Designing a nanobody against a DUF1232 domain-containing protein

The target was a DUF1232 domain-containing protein from unclassified Deltaproteobacteria: MSESIVPHISPMTRFVFQHHFERGERPRSELLAGLERWRRQLAEVKRTREFFDAQLAERLLRAAGCLLEELGRANLSAHQRDAISAAILYLVDDDDGEPDFESLIGLDDDAEVMQAVARFVGLDEVAGFFD

The starting nanobody, numbered sequentially rather than by an antibody scheme, was: QVQLQESGGGLVQAGGSLRLSCAASGNLSRFEYAGWYRQAPGKEREFVASITSSGSTLYADSVKGRFTISRDNAKNTVYLQMNSLKPEDTAVYYCAVGRKVTKDFPINADYWGQGTQVTVSS

A model of the two together, with the target as the first chain:
């Protein structure tokens, strides 16, 4: 299933994405809470880390927000809704407890997932954030 | 809060097979994944295989096609079937479980077993 949605990611990244995809669409409140937590982490990292790709992180946050808004529309298939949920969870979900700055280091994989899902749901402008 | 006990290790000749078992003291459904890791003398611990609560699997390249991970929820047990064993598979094998599958996978599992020795002679 995920091969057709996110065709060019590593086996490790696919394993994680597939897990979130199989959970199905999660409630908006859960997705939004995750994005708000991630935004706070980004703000803290920007204040404390000298070598951090803040522009890529901001593009990821914007793309995730656009995808979350798209879930409010009536024209998405179930698989498209599940893919949006999985992309957002891939970006923001972590172990319970305090988020680790190391979770923000591998943003290239996050960008690949986000771009692929944006294309899968027809949001080519959002996918273009990562060209 | 959960205890993991591995069994089934031992000495086997190259080309042979072993089946490792990992019995959990608690309900495995609390954890999104279970997995096997190994550590050879003088090396860092490395990922071997993982299985999610939905049954999806992931294998290290070095064991793909030779090892099979499975779970039996009724017995609260995770298995690793190891076929076509090579001397390079010699290691202490650890069972582990994690509450969430995150992009930090497979670095940090939440609970670990004590390990079982697998020795593959040439």
């Amino acid at each position: 299933m995920s091969e057709s949605i996110v065709p060019h990611i590593s086996p490790m990244t696919r394993f994680v994405f597939q897990h979130h995809f199989e959970r199905g669409e999660r409630p908006r409140s859960e997705l939004l809470a995750g994005l708000e937590r991630w935004r706070r982490q980004l703000a803290e990292v920007k204040r404390t880390r000298e070598f951090f790709d803040a522009q890529l992180a901001e593009r990821l946050l914007r793309a995730a927000g656009c995808l979350l808004e798209e879930l409010g529309r009536a024209n998405l298939s179930a698989h498209q809704r599940d893919a949006i949920s999985a992309a957002i969870l891939y970006l923001v979900d972590d172990d319970d407890g305090e988020p680790d700055f190391e979770s923000l280091i591998g943003l290239d994989d996050d960008a690949e997932v986000m771009q692929a899902v944006a294309r899968f749901v027809g949001l080519d402008e959002v996918a273009g954030f990562f060209d | 809060q959960v205890q993991l006990q591995e069994s089934g290790g031992g000495l086997v000749q190259a080309g042979g097979s072993l089946r490792l078992s990992c019995a959990a003291s608690g309900n495995l459904s609390r954890f999104e994944y279970a997995g096997w890791y190994r550590q050879a003398p003088g090396k860092e611990r490395e990922f071997v295989a993982s299985i999610t609560s939905s049954g999806s699997t992931l294998y290290a390249d070095s064991v793909k096609g030779r090892f099979t991970i499975s779970r039996d929820n009724a017995k609260n047990t995770v298995y690793l079937q190891m076929n076509s064993l090579k001397p390079e598979d010699t290691a202490v094998y650890y069972c582990a479980v994690g509450r969430k599958v995150t992009k930090d996978f497979p670095i940090n599992a939440d609970y670990w077993g004590q390990g079982t020795q697998v020795t593959v002679s040439s």

All the structures and binding effects here were inferred by computation, not observed in experiments.

We began with Val101→Met, Lys103→Gln and Pro106→Asp in the binder's CDR3. Valine had rested on the target's Val16 and His19, and proline on its Met12. Lysine had formed a salt bridge with the target's Asp110, packed against Tyr90 and Ser103, and hydrogen-bonded to the Leu91 backbone. In this candidate, the predicted interaction was greatly weakened. No reliable pose emerged. Losing a salt bridge and putting a charge beside methionine were both plausible causes.

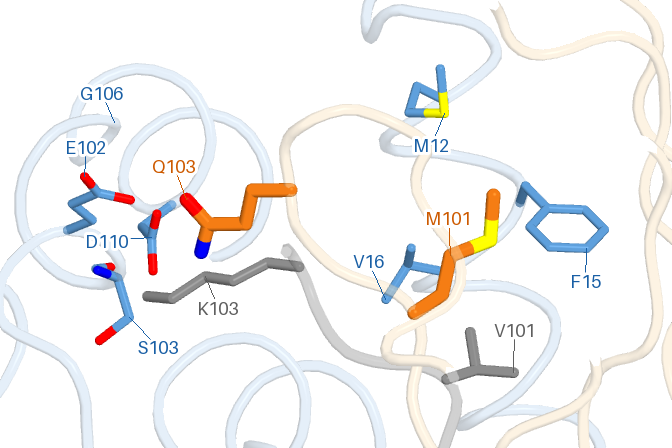
Lys103→Gln and Val101→Met overlaid on the parent's pose, with old side chains gray, new ones orange, and target residues, including Val16 and Asp110, blue. Here and below, any dashes link polar atoms that lie close in one sampled model; the description keeps to bonds found in a majority of the models.

Next came Glu32→Arg in CDR1, Ser50→Asn in CDR2, and Pro106→Ala. Glutamate had hydrogen-bonded to the target's His19, serine had grazed its Phe15, and proline had lain against its Met12. The computed verdict was a large loss. The binder could not be placed with confidence. Reversing the charge beside His19 may have hurt, but the three mutations could not be separated.

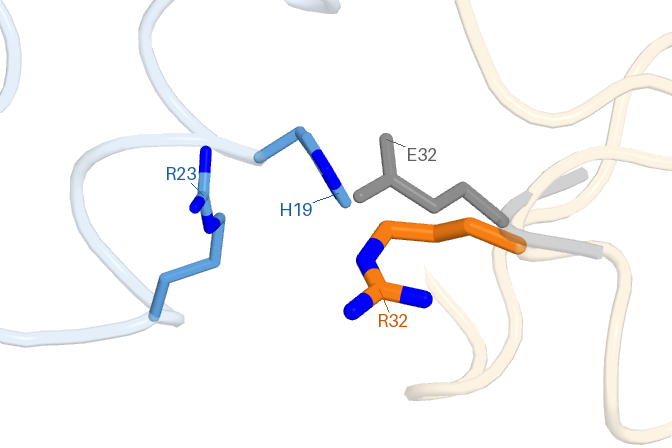
Glu32→Arg overlaid on the parent's pose near the target's His19 and Arg23.

Ser50→Asp, Ser54→Ile and Leu58→Val all fell in CDR2. Ser50 had skimmed the target's Phe15, Ser54 had hydrogen-bonded to its Glu22, and Leu58 had covered its Pro11, Met12 and Phe15. The modelled grip loosened sharply. Again the pose was uncertain. Isoleucine cannot replace a hydroxyl's hydrogen bond, and valine has less reach than leucine, so several things may have contributed.

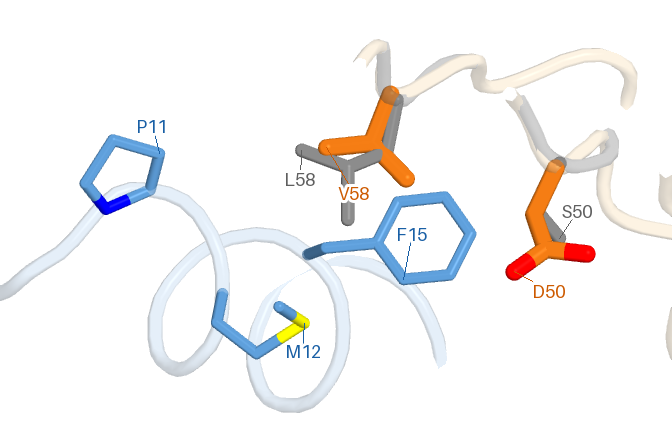
Leu58→Val and Ser50→Asp overlaid on the parent's pose beside the target's Pro11, Met12 and Phe15.

Ser56→Asn changed a CDR2 residue that had hydrogen-bonded to the target's Glu22. Next to the parent, our best design so far, this candidate was predicted to bind better. Asparagine kept the bond, and its larger side chain perhaps fitted the helix surface more closely, though the contacts did not explain the gain. It became the new parent.

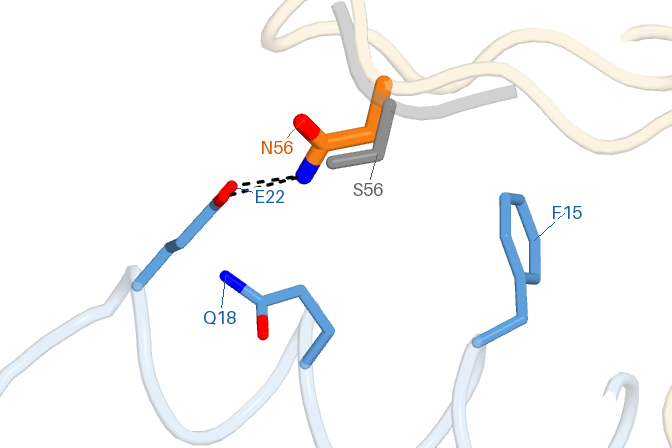
Ser56→Asn beside the target's Phe15, Gln18 and Glu22.

Back in CDR3, we had Arg99→Ile, Lys100→Pro and Phe105→Val. Arginine had brushed the target's Asp95. Lysine had made a salt bridge with its Asp93 and a hydrogen bond to the Asp94 backbone, while phenylalanine had packed against its Met12, Phe15 and Val16. The predicted interaction was much weakened. There was no dependable pose, perhaps because two positive charges and a large hydrophobic ring had gone at once.

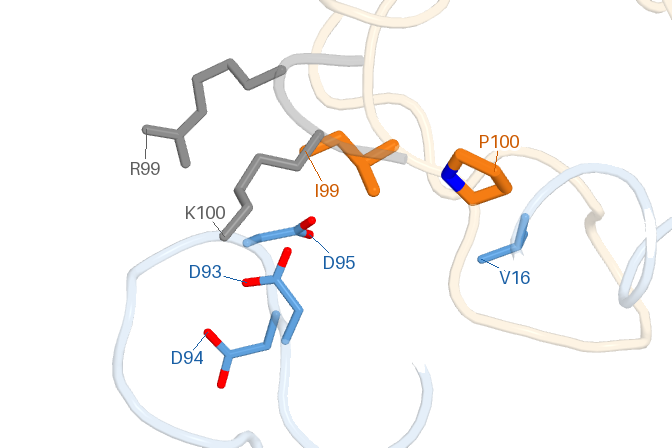
Lys100→Pro and Arg99→Ile overlaid on the parent's pose near the target's Asp93, Asp94 and Asp95.

Glu32→Ala tested, on its own, the residue that lay against the target's His19 and hydrogen-bonded to it. The computed verdict was a loss. Alanine hardly reached the histidine, and the binder's Phe47 lost contact with the target's Met12. The position seemed to need a side chain long and polar enough to engage His19.

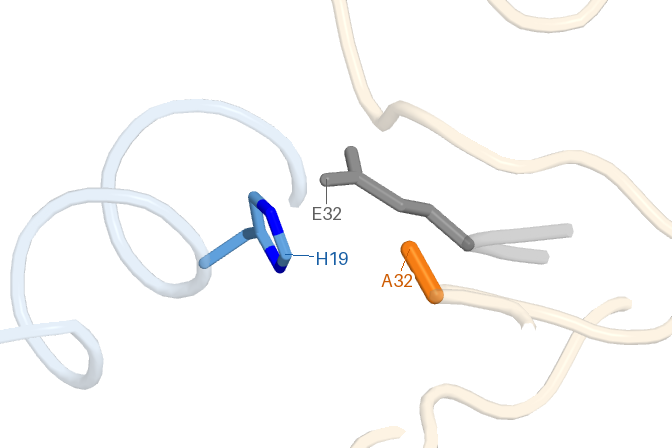
Glu32→Ala beside the target's His19.

Lys100→Thr replaced the lysine bound to the target's Asp93 and Asp94. The modelled grip loosened. Threonine rested on the target's Asp95 instead, and the binder's Phe47 again left Met12. The short side chain apparently offered this acidic loop too little in return for the lost bonds.

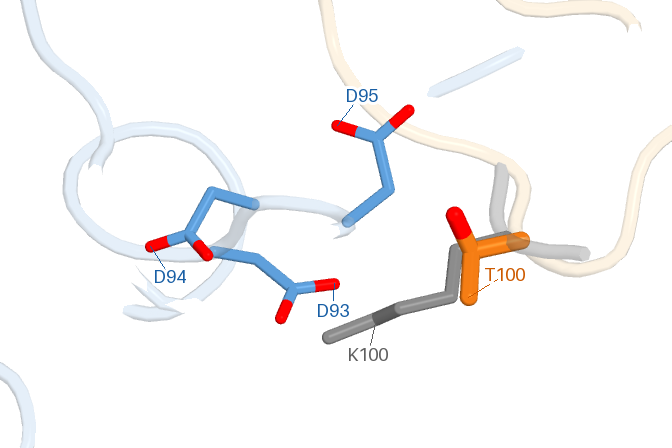
Lys100→Thr beside the target's Asp93, Asp94 and Asp95.

Then came Thr57→Phe, Leu58→Ala and Lys100→Ile. Threonine had grazed the target's Phe15, leucine had covered its Pro11, Met12 and Phe15, and lysine had held the acidic loop. Compared with the parent, this candidate was predicted to bind worse. Phe57 still only grazed the target's Phe15, Ala58 kept just that residue, and Ile100 lay on the target's Asp95. The binder's Tyr33 and Ser50 gained packing, but its hydrogen bonds to the target's His19 and Glu22 disappeared, suggesting that it had shifted.

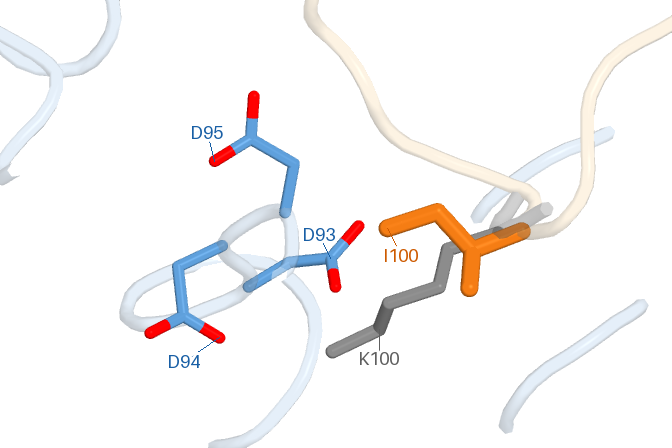
Lys100→Ile beside the target's Asp93, Asp94 and Asp95.

Lys100→His put a ring in place of that same partner of the target's Asp93 and Asp94. The predicted interaction was essentially preserved. Histidine packed on the target's Asp95 and hydrogen-bonded to its backbone, and the binder's Asn108 also met Asp95. So the salt bridge seemed replaceable when other contacts with the loop compensated. The parent stayed.

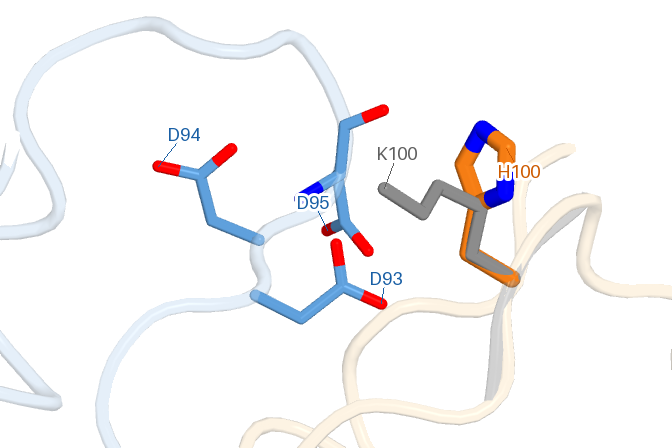
Lys100→His beside the target's Asp93, Asp94 and Asp95.

Leu58→Ser singled out the residue covering the target's Pro11, Met12 and Phe15. The computed verdict was a large loss. This one mutation left no credible pose, probably because a small polar side chain was a poor cover for a hydrophobic patch.

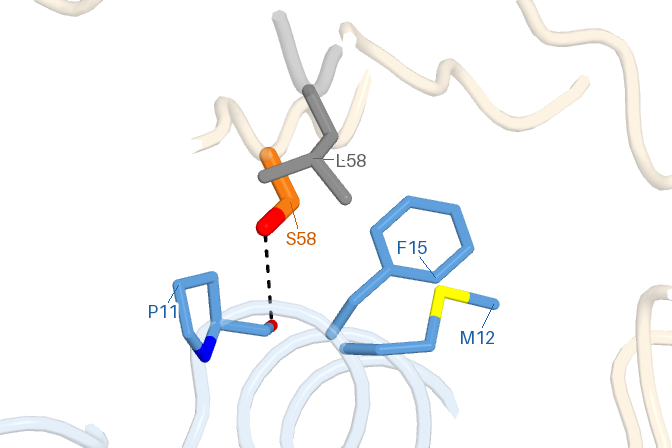
Leu58→Ser beside the target's Pro11, Met12 and Phe15.

Asn56→Thr, Leu58→Phe and Arg99→Gln changed, respectively, a hydrogen-bond partner of the target's Glu22, the cover of that hydrophobic patch, and a glancing contact with its Asp95. The modelled grip loosened greatly. No convincing pose was found. Phenylalanine may have been too bulky, although either companion could have been responsible.

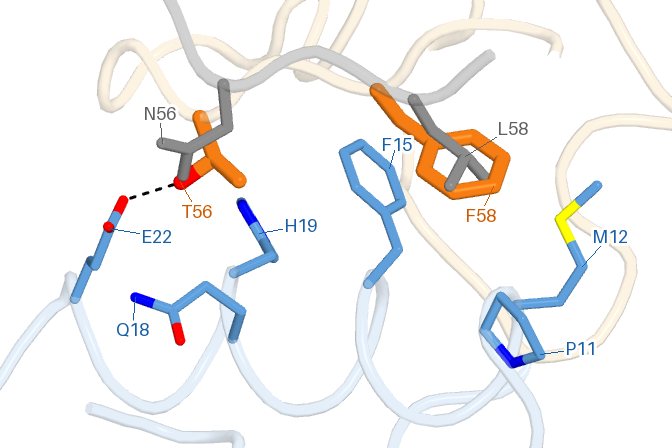
Leu58→Phe and Asn56→Thr overlaid on the parent's pose near the target's Pro11, Met12, Phe15 and Glu22.

Thr52→Ser in CDR2 arrived with Lys100→His and Asp104→Asn in CDR3. Threonine had packed on the target's Phe15, lysine had bound its Asp93 and Asp94, and aspartate had made no lasting contact. Next to the parent, this candidate was predicted to bind better. Ser52 kept the packing, His100 lay on the target's Asp95 and hydrogen-bonded to its Asp96, and Asn104 hydrogen-bonded to the target's Asp95 and Asp100. The binder's Arg99 also gained a salt bridge with Asp96. Histidine alone had been neutral, so removing a negative charge near so many aspartates was an attractive, though untested, explanation. All three mutations were carried forward.

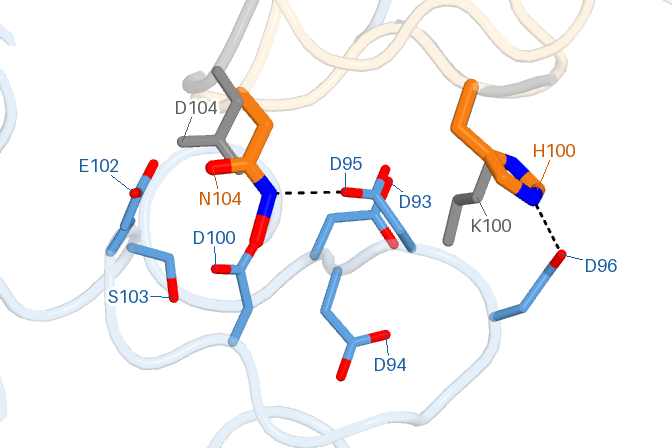
Lys100→His and Asp104→Asn near the target's Asp95, Asp96 and Asp100.

Leu28→Ile in CDR1 came with Val101→Ile and Ile107→Glu in CDR3. Only the valine had touched the target consistently, at Phe15, Val16 and His19. The predicted interaction was strengthened. Ile101 met the same three residues, while Ile28 and Glu107 made no stable contact. The binder's Asn108 gained packing on the target's Asp95, and His100 lost its hold on the loop. Isoleucine's extra carbon may have filled the site better, but no mutation could claim the credit alone. This became the parent.

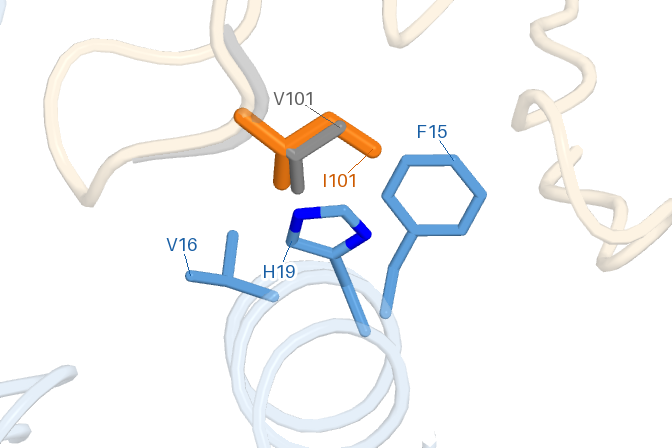
Val101→Ile beside the target's Phe15, Val16 and His19.

Ser50→Arg enlarged a residue that had only skimmed the target's Phe15. The computed verdict was a large loss. Arginine did pack on Phe15, but the binder's Thr102, Pro106 and Asn108 lost their packing on the target's Asp93, Met12 and Asp95, respectively. One new contact cost several others, probably because the long, charged side chain displaced CDR3.

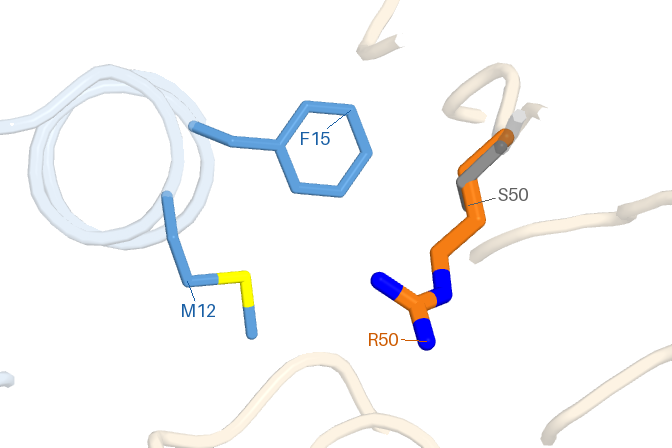
Ser50→Arg beside the target's Met12 and Phe15.

Next were Glu32→Ser, His100→Thr and Asn108→Arg. Glutamate had hydrogen-bonded to the target's His19, histidine had by now only brushed its Asp95 and Asp96, and asparagine had hydrogen-bonded to Asp95. The modelled grip loosened markedly. Thr100 gained a hydrogen bond to the target's Asp95, but Arg108 scarcely met that residue, and Ser32 scarcely met His19. Shortening residue 32 probably contributed, as with alanine, and the added positive charge produced no salt bridge.

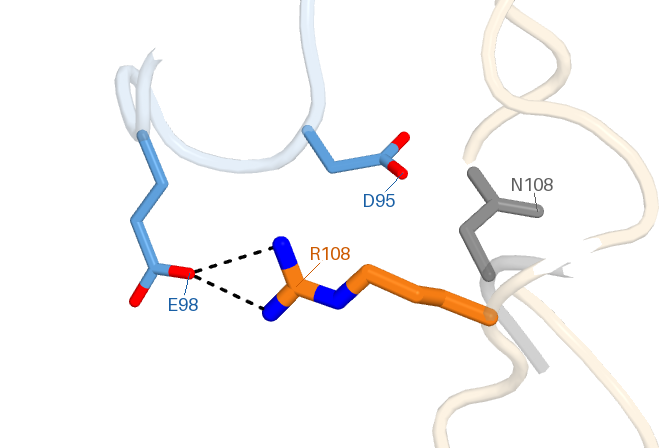
Asn108→Arg near the target's Asp95 and Glu98.

Thr57→Val, Leu58→Met and Ile101→Ser all bordered the target's Phe15. Threonine had grazed it, leucine had covered it along with Pro11 and Met12, and isoleucine along with Val16 and His19. Against the parent, this candidate was predicted to bind far worse. Its pose could not be settled. Serine at a hydrophobic contact was the likeliest cause, though it was not tested alone.

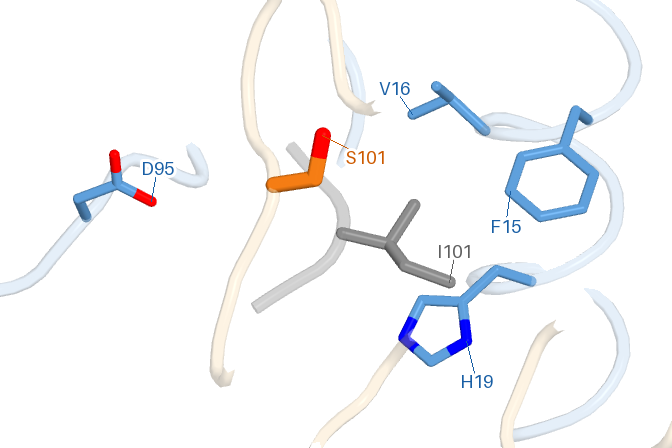
Ile101→Ser overlaid on the parent's pose near the target's Phe15, Val16 and His19.

Asn56→Ile replaced a residue that packed on the target's Phe15 and hydrogen-bonded to its Glu22. The predicted interaction was about preserved. Isoleucine gave up the bond but lay against the target's Phe15, Gln18 and Glu22. Elsewhere, the binder's Phe47 and His100 regained contacts, while its Lys103 and Phe105 each lost one. Packing could apparently stand in for the hydrogen bond here, and the parent was kept.

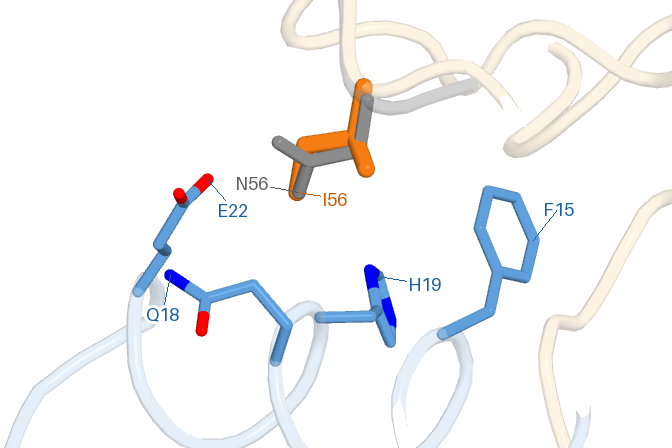
Asn56→Ile beside the target's Phe15, Gln18 and Glu22.

The best design overall therefore carried Leu28→Ile, Thr52→Ser, Ser56→Asn, Lys100→His, Val101→Ile, Asp104→Asn and Ile107→Glu. It had a confidently modelled interface and was predicted to bind far better than the start. Its sequence was: QVQLQESGGGLVQAGGSLRLSCAASGNISRFEYAGWYRQAPGKEREFVASISSSGNTLYADSVKGRFTISRDNAKNTVYLQMNSLKPEDTAVYYCAVGRHITKNFPENADYWGQGTQVTVSS

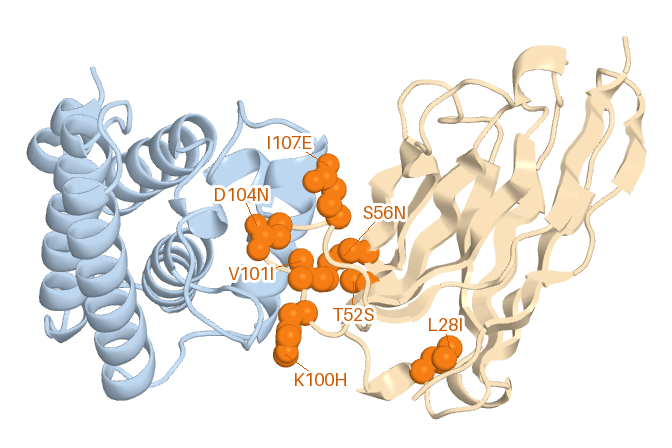
The final complex, with the target pale blue, the binder pale orange, and side chains that differ from the start as orange spheres.

So what did this target want? The predictions favored hydrophobic cover for its Pro11, Met12, Phe15 and Val16, supplied by the binder's Leu58, Ile101, Phe105 and Pro106, with small serines alongside at 50 and 52. Around that patch, they favored a long polar Glu32 for the target's His19, and Ser54 and Asn56 for its Glu22, although isoleucine served about as well at 56.

On the acidic side, the favored design kept the binder's Lys103 paired with the target's Asp110, Thr102 against its Asp93 and Asp94, and Asn108 hydrogen-bonded to its Asp95. Lysine or histidine suited binder position 100, and neutral asparagine at 104 belonged to an improved combination. Support for Ser54, Thr102, Lys103, Phe105 and Pro106 came from contacts or combined mutations, never from single changes. The clearest things to avoid, according to the predictions, were a small polar residue at 58, a bulky charged one at 50, a short side chain at 32, and threonine in place of lysine at 100.